# Reshaping a nanobody against an Ereboglobus carrier domain

The surface this nanobody covers is built from helices and adjoining loops, with hydrophobic side chains lying among acidic ones. It belongs to a carrier domain-containing protein from Ereboglobus, and the sequence shown may be just one domain of it. Every structure and binding effect described here is computed, not measured.

Target sequence: MSPQQPDTNPSEKLSRYEPEVREAYARYCETGDVDAVQIVIIAMVREHLPKPSDAPITDEQKLVEDLGYDSLAVAEVVFAIEDTFGLRIETSEIMQISTVGSLKEFIAKKLGPKNE

Starting nanobody: QVQLQESGGGLVQPGGSLRLSCAASGFTYSDVTMGWFRQAPGKEREFVAASTWSGSRTNYADSVKGRFTISTDNAKNTVYLQMNSLNSGDTAVYYCAAMAVYRDSGGGYRPALYWGQGTQVTVSS

Modelled complex:
Amino acid sequence: MSPQQPDTNPSEKLSRYEPEVREAYARYCETGDVDAVQIVIIAMVREHLPKPSDAPITDEQKLVEDLGYDSLAVAEVVFAIEDTFGLRIETSEIMQISTVGSLKEFIAKKLGPKNE
Amino acid sequence: QVQLQESGGGLVQPGGSLRLSCAASGFTYSDVTMGWFRQAPGKEREFVAASTWSGSRTNYADSVKGRFTISTDNAKNTVYLQMNSLNSGDTAVYYCAAMAVYRDSGGGYRPALYWGQGTQVTVSS
């Protein structure tokens, strides 16, 4: 068991994900690499699919209409993202999250540029 | 206009039980998930439990599994959180939340998120 860092142990939050996803999250935590965030978000969208699938997920796909998200899946992915990245998504902002691309863009904006 | 109103908070001894209610009004035909979150002083808000309005799918935070039960009463438009075996770590303001996904007239779907005002739960010996 590694030395415990309270409240920010990323390996515990993403333990169910493939090593590539965990490495991308660690890269974001270390350097603020926004492109790495996109890898993590896609993995989280896949994890919360109501019907599991290995099919490619594209930015144009709509969470509800194309990926089959229901209200629970939307809630799960939104709050999982908040928990993973330490964000708070406001009620006025949630309506902007309709496609995979709009979700990725919105989260990147909330995290802000680190050397952007 | 959607409104969520929590009730049932209060002071309870360790090991005790409490039942929170959230009355929901203003929902139209839509897919809705109801949830409970809590926030202790000096801490970030955390997820507690969620249920689809039909009760068909539920989820719980690991810290409350086996002790808390979420349920719905569609006739009363109310969601409940039954809290058993309470301990000091459960002291917090508890918030009701709703995530709705509804089909607009243009054939698209829109998410909407609503929050209640919160009810205080205090577990004190």

Numbering runs sequentially along each chain, without an antibody numbering scheme. In the starting model, the binder's CDR1 meets target Ser71 and Leu72, while CDR2 reaches target Asp70, Leu72 and Glu76. CDR3 spreads over target Val64, Glu65, Val74, Ala75 and Ile94. From the framework, binder Phe37 and Trp115 rest against target Phe79, and binder Arg45 forms a salt bridge with target Glu82.

Each mutant is made from, and compared with, the current lead, which at first is the starting nanobody.

## P111E and A112L

Together, P111E and A112L are predicted to weaken binding greatly. In the binder's CDR3, Pro111 rests against target Ile94 and Ala112 only grazes it. The mutant cannot be placed reliably on the target. A charge beside a hydrophobic residue may be costly, but the larger leucine could also be responsible.

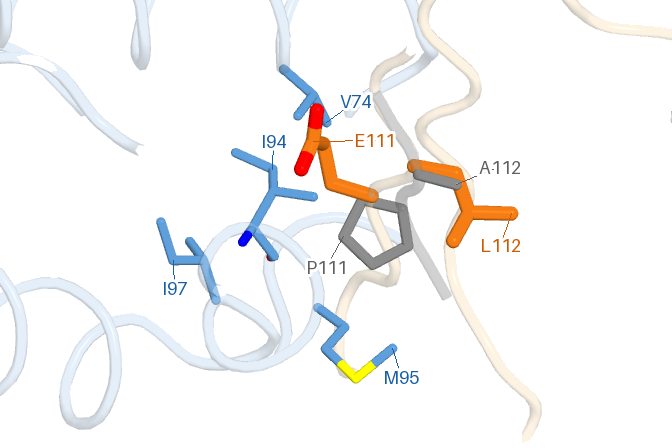
P111E and A112L overlaid on the earlier pose near target Val74, Ile94, Met95 and Ile97, with old side chains gray, new ones orange and target residues blue. The close-ups each come from a single predicted structure, whose polar contacts are dashed; only those that persist from model to model count as bonds in the text.

## T33D and P111V

Predicted affinity decreases sharply with T33D and P111V. Binder Thr33, in CDR1, hydrogen-bonds to target Ser71 and to the backbone of target Leu72, fitting against both. No dependable binding mode emerges for the mutant. Aspartate may suit that close polar fit poorly, although its effect cannot be separated from that of valine replacing Pro111.

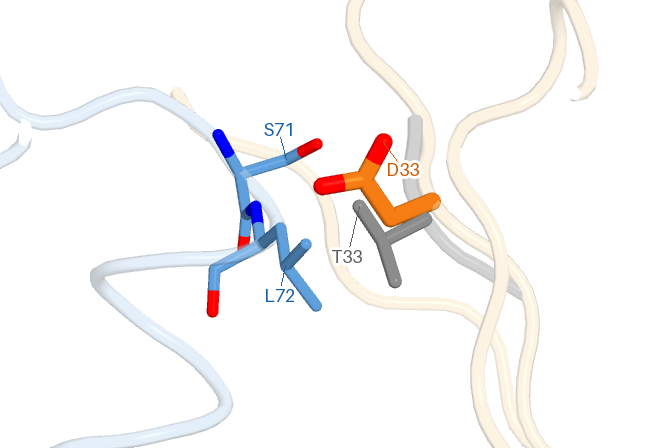
T33D overlaid on the earlier pose beside target Ser71 and Leu72.

## D31L

D31L is computed to be highly unfavorable. Binder Asp31, in CDR1, sits near the like charge of target Asp70, but it also hydrogen-bonds to the side chain and backbone of target Ser71. Leucine has no polar side-chain atoms, and the mutant's position becomes uncertain. Those bonds probably outweigh any relief from repulsion.

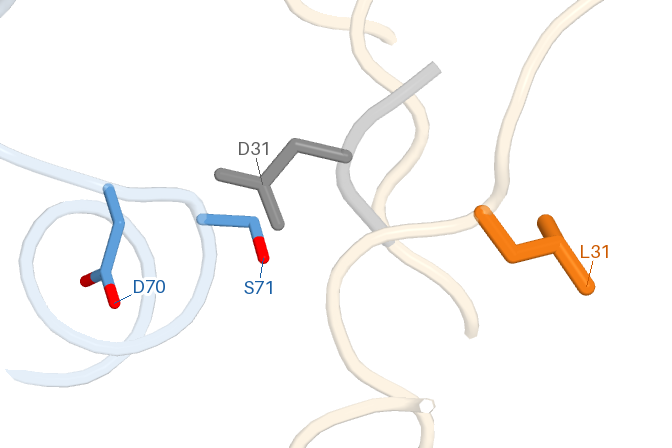
D31L overlaid on the earlier pose next to target Asp70 and Ser71.

## P111F

P111F is predicted to strengthen binding. Where the binder's proline touched only target Ile94, phenylalanine reaches Leu63, Val64, Val74, Ile94 and Ile97. The ring appears to fill a hydrophobic pocket that proline left largely empty, which would more than repay the contact that binder Leu113 loses with target Ile94. This mutant becomes the current lead.

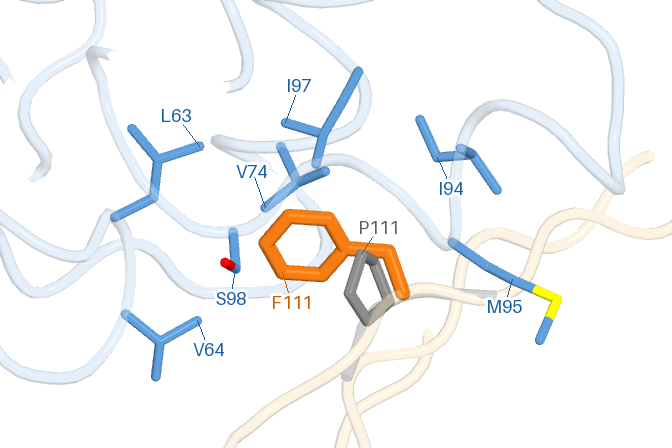
P111F among target Leu63, Val64, Val74, Ile94, Met95, Ile97 and Ser98.

## R57S and M99L

Predicted binding is greatly reduced by R57S and M99L. Binder Arg57, in CDR2, forms a salt bridge with target Asp70 and leans on Leu72. Binder Met99, in CDR3, lies against target Val74, Ala75, Val78 and Ile94. The mutant has no trustworthy placement. Serine cannot make the salt bridge, and branched leucine may fit less well than flexible methionine, so either change could be at fault.

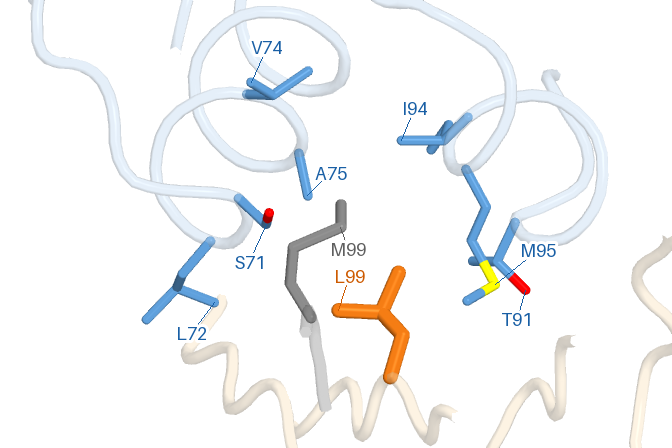
M99L with target Ser71, Leu72, Val74, Ala75, Thr91, Ile94 and Met95.

## Y109R

With Y109R, predicted affinity decreases. Binder Tyr109, in CDR3, lies against target Val64 and Glu65, and its backbone hydrogen-bonds to Glu65. Arginine keeps these interactions but gains no salt bridge with the glutamate. The contacts do not explain the loss; perhaps a flat ring sits here better than a long, flexible chain.

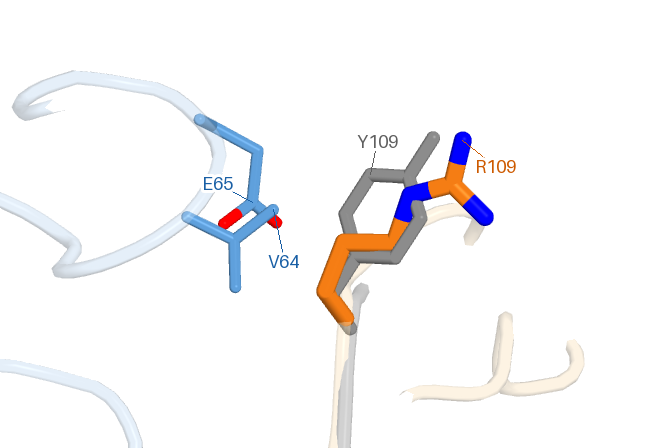
Y109R beside target Val64 and Glu65.

## T33Q and M99Y

The modelled interface deteriorates severely with T33Q and M99Y, and the binder's placement is unresolved. Both changes enlarge residues already in close contact: binder Thr33 at target Ser71 and Leu72, and binder Met99 on the hydrophobic patch around target Val74. Crowding is plausible at either site.

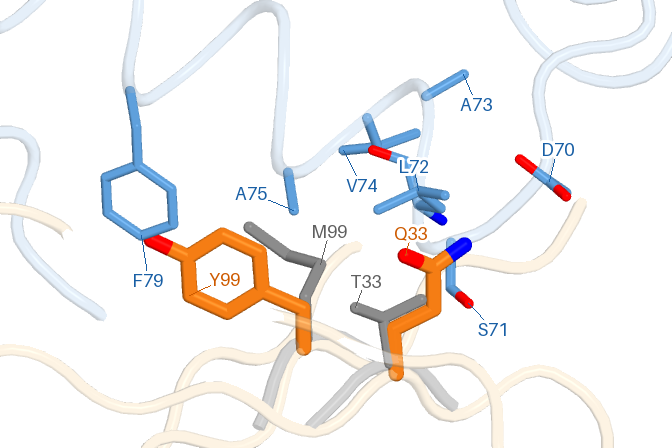
M99Y and T33Q overlaid on the earlier pose near target Asp70, Ser71, Leu72, Val74, Ala75 and Phe79.

## D31S and V101T

The pair D31S and V101T is predicted to weaken binding substantially. Binder Ser31 loses the hydrogen bonds that aspartate made to target Ser71, along with its contact with Asp70. In CDR3, Thr101 only brushes target Ser71, where valine sat firmly. Binder Tyr102 gains contact with target Met95, but this apparently cannot offset a looser hold from both loops.

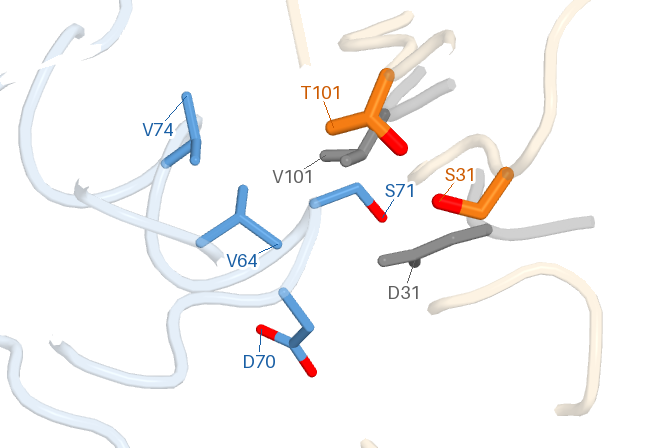
D31S and V101T with target Val64, Asp70, Ser71 and Val74.

## Y109H

Predicted binding is essentially unchanged by Y109H. The binder's histidine preserves the contacts with target Val64 and Glu65, including the backbone hydrogen bond, and adds another hydrogen bond to Glu65. Such a bond may gain little over the ones both groups could make with water. The current lead keeps tyrosine.

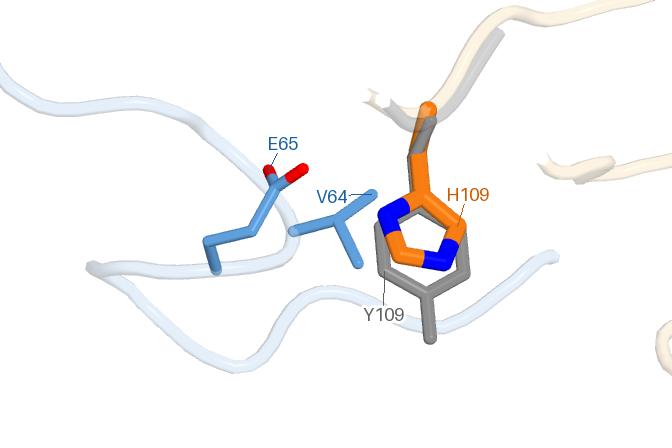
Y109H next to target Val64 and Glu65.

## R57K and Y102D

Combining R57K with Y102D is computed to be strongly unfavorable. Binder Lys57 retains the salt bridge to target Asp70 and the contact with Leu72. Binder Tyr102, in CDR3, only skimmed target Met95, and aspartate makes no lasting contact. These small differences do not account for so large a drop. Added negative charge near an acidic target, or an altered loop shape, might contribute.

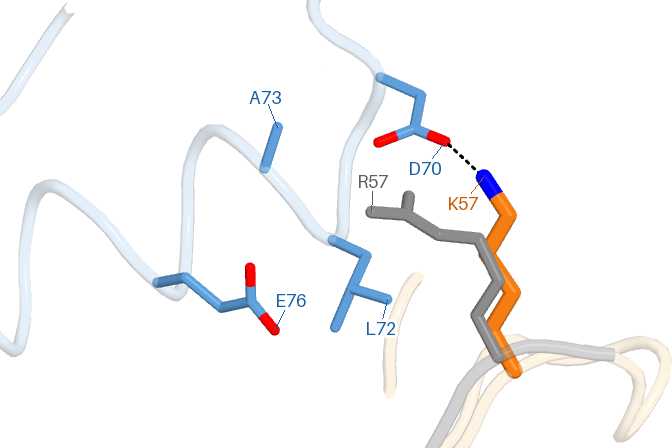
R57K with target Asp70, Leu72, Ala73 and Glu76.

## T33I

T33I sharply reduces predicted binding and leaves the binder without a well-defined position. Isoleucine is branched like threonine, but it is larger and lacks the hydroxyl available for hydrogen bonding at target Ser71 and Leu72. This single change suggests that binder position 33 needs a small hydroxyl-bearing side chain, consistent with the aspartate and glutamine mutants.

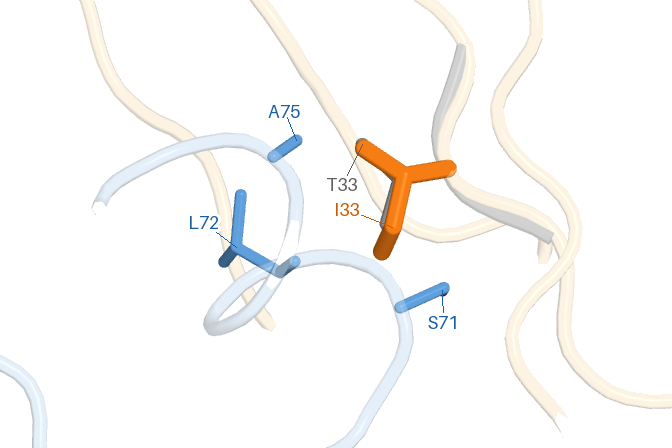
T33I overlaid on the earlier pose near target Ser71, Leu72 and Ala75.

## R110T and L113Q

Predicted affinity falls steeply when R110T and L113Q are made in CDR3. Binder Arg110 hydrogen-bonds to the backbone of target Met95, whereas the shorter threonine merely grazes Met95 and Gln96. Binder Gln113 keeps a backbone hydrogen bond to target Thr91 but gives up leucine's hydrophobic contact with Phe79. Binder Tyr109 also loses its backbone bond to target Glu65. The losses may add up, but their shares are unknown.

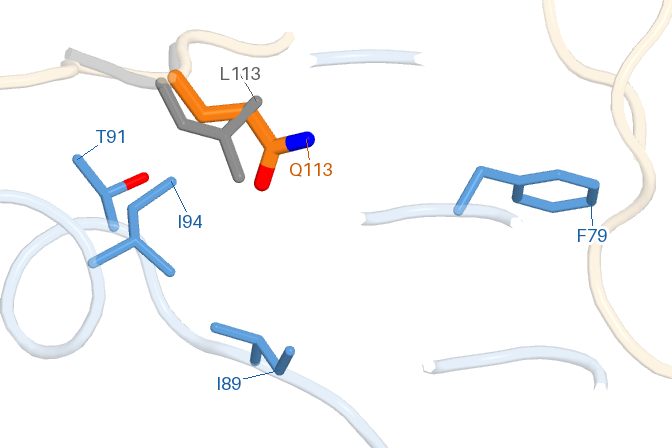
L113Q with target Phe79, Ile89, Thr91 and Ile94.

## F111L and L113F

Exchanging two CDR3 residues through F111L and L113F makes the modelled interface deteriorate markedly. Binder Leu111 still touches target Val74, Ile94 and Ile97 but no longer reaches Leu63 or Val64. Binder Phe113 has only glancing contact with target Phe79, Thr91 and Ile94, and the backbone bond to Thr91 disappears. Composition is identical, so shape and placement seem to matter more than overall hydrophobicity.

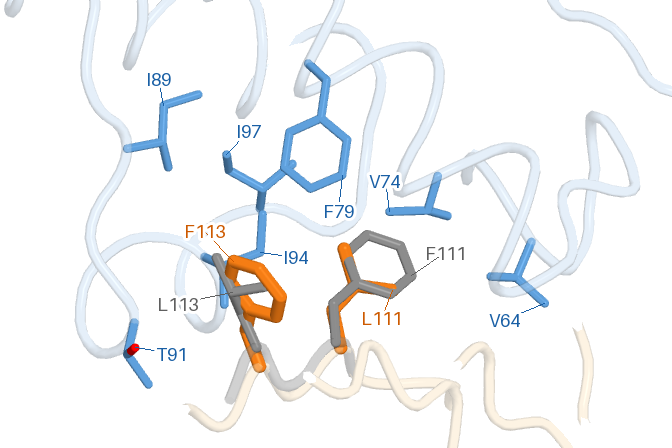
F111L and L113F among target Val64, Val74, Phe79, Ile89, Thr91, Ile94 and Ile97.

## Y109F

Y109F leaves predicted affinity about where it was. The binder's phenylalanine still lies against target Val64 and Glu65, although the backbone hydrogen bond to Glu65 is absent. Taken with the histidine and arginine mutants, this suggests that the ring matters more than the hydroxyl or that bond. The change is not carried forward.

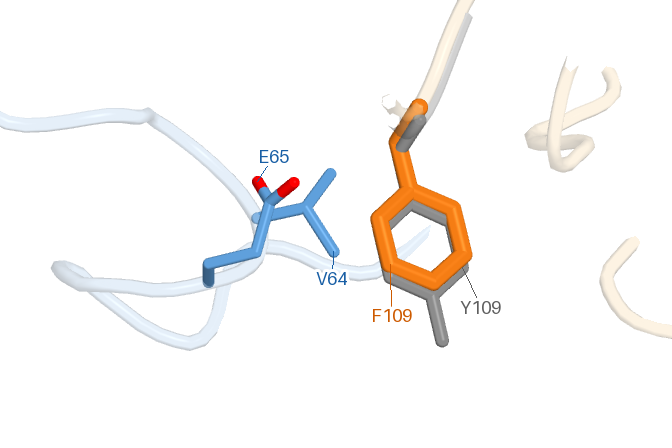
Y109F alongside target Val64 and Glu65.

## G108N

G108N is computed to be roughly neutral. Binder Gly108, in CDR3, scarcely contacts target Glu65, and asparagine has an equally faint contact with target Lys62. Neighboring binder Tyr109 loses its backbone bond to Glu65, again without evident cost. Position 108 appears peripheral, and glycine stays.

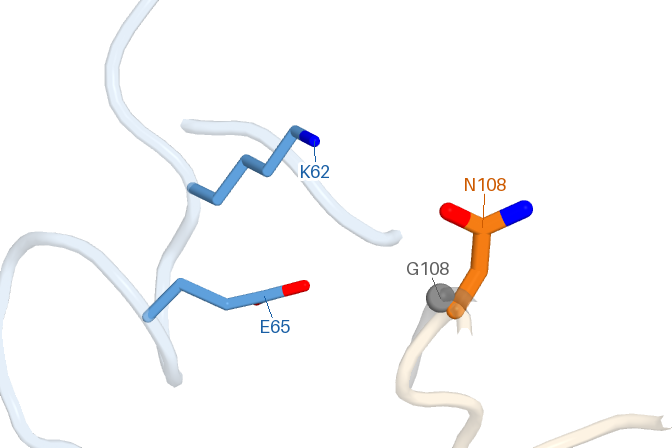
G108N near target Lys62 and Glu65.

## A50L and V101I

Predicted binding is improved by A50L and V101I. In CDR2, binder Ala50 hardly reaches target Leu72, while leucine settles against Leu72, Ala75 and Glu76. In CDR3, Ile101 keeps valine's contact with target Ser71 and extends to Val64 and Asp70. Binder Thr52 loses its contact with target Leu72. Both larger side chains plausibly fill spare room, though neither can be credited alone. This mutant becomes the current lead.

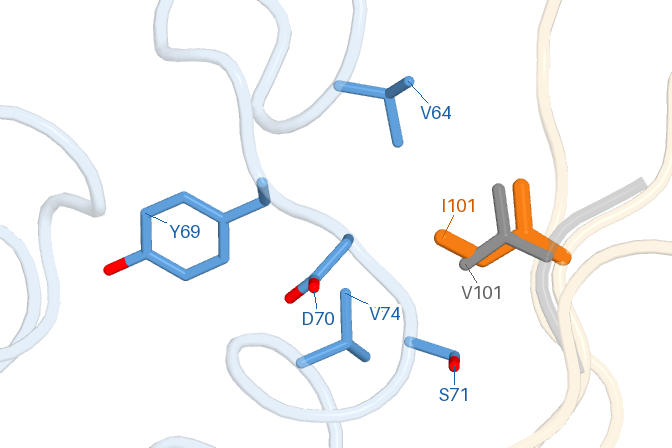
V101I with target Val64, Tyr69, Asp70, Ser71 and Val74.

## N59S

With N59S, the modelled interface neither improves nor deteriorates appreciably. Binder Asn59, in CDR2, hydrogen-bonds to target Glu76, and serine does the same. Either small polar side chain seems able to serve, and the current lead retains asparagine.

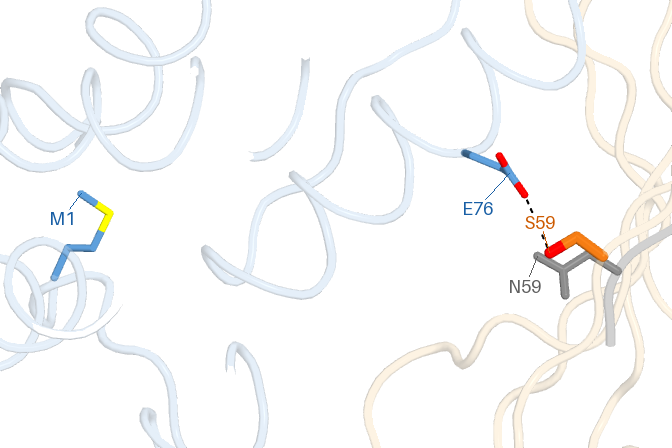
N59S shown with target Met1 and Glu76.

## The resulting nanobody

The best design carries A50L, V101I and P111F. It is predicted to bind far more strongly than the starting nanobody, and its interface is modelled with confidence.

Final sequence: QVQLQESGGGLVQPGGSLRLSCAASGFTYSDVTMGWFRQAPGKEREFVALSTWSGSRTNYADSVKGRFTISTDNAKNTVYLQMNSLNSGDTAVYYCAAMAIYRDSGGGYRFALYWGQGTQVTVSS

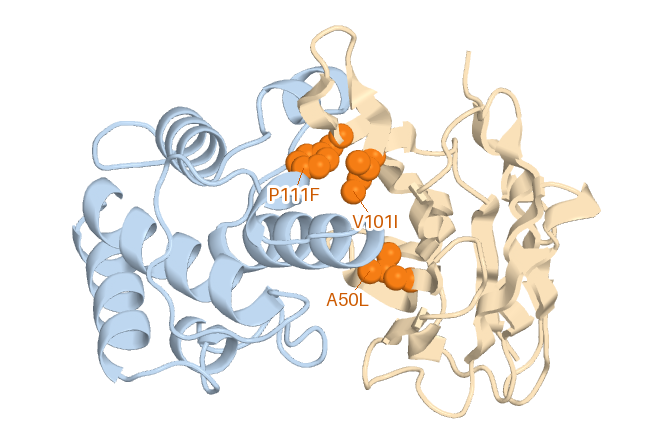
The whole final complex, with the target pale blue, the binder pale orange and the side chains that differ from the start as orange spheres.

## What this target wants from a binder

The predictions favor hydrophobic side chains sized to their sites. The clearest case is phenylalanine at binder position 111, in the pocket formed by target Leu63, Val64, Val74, Ile94 and Ile97. Binder Leu50 and Ile101 are favored as a pair. Binder Met99 covers the patch around target Val74, while binder Phe37, Leu113 and Trp115 surround target Phe79.

Around target Ser71, the models favor precise polar contacts from binder Asp31 and Thr33. Salt bridges from binder Arg57 to target Asp70 and from binder Arg45 to target Glu82 persist, as does the hydrogen bond from binder Arg110 to the target Met95 backbone. Binder positions 57, 99, 110 and 113 were changed only in pairs, so their individual needs are less certain, and the framework contacts were never varied.

The predictions allow more freedom elsewhere on the binder: tyrosine, histidine or phenylalanine at 109, glycine or asparagine at 108, and asparagine or serine at 59. They argue against hydrophobic replacements for Asp31 or Thr33, against arginine at 109, and against moving the aromatic ring from 111 to 113. Overall, they favor filling spare hydrophobic space while preserving the hydrogen bonds around target Ser71.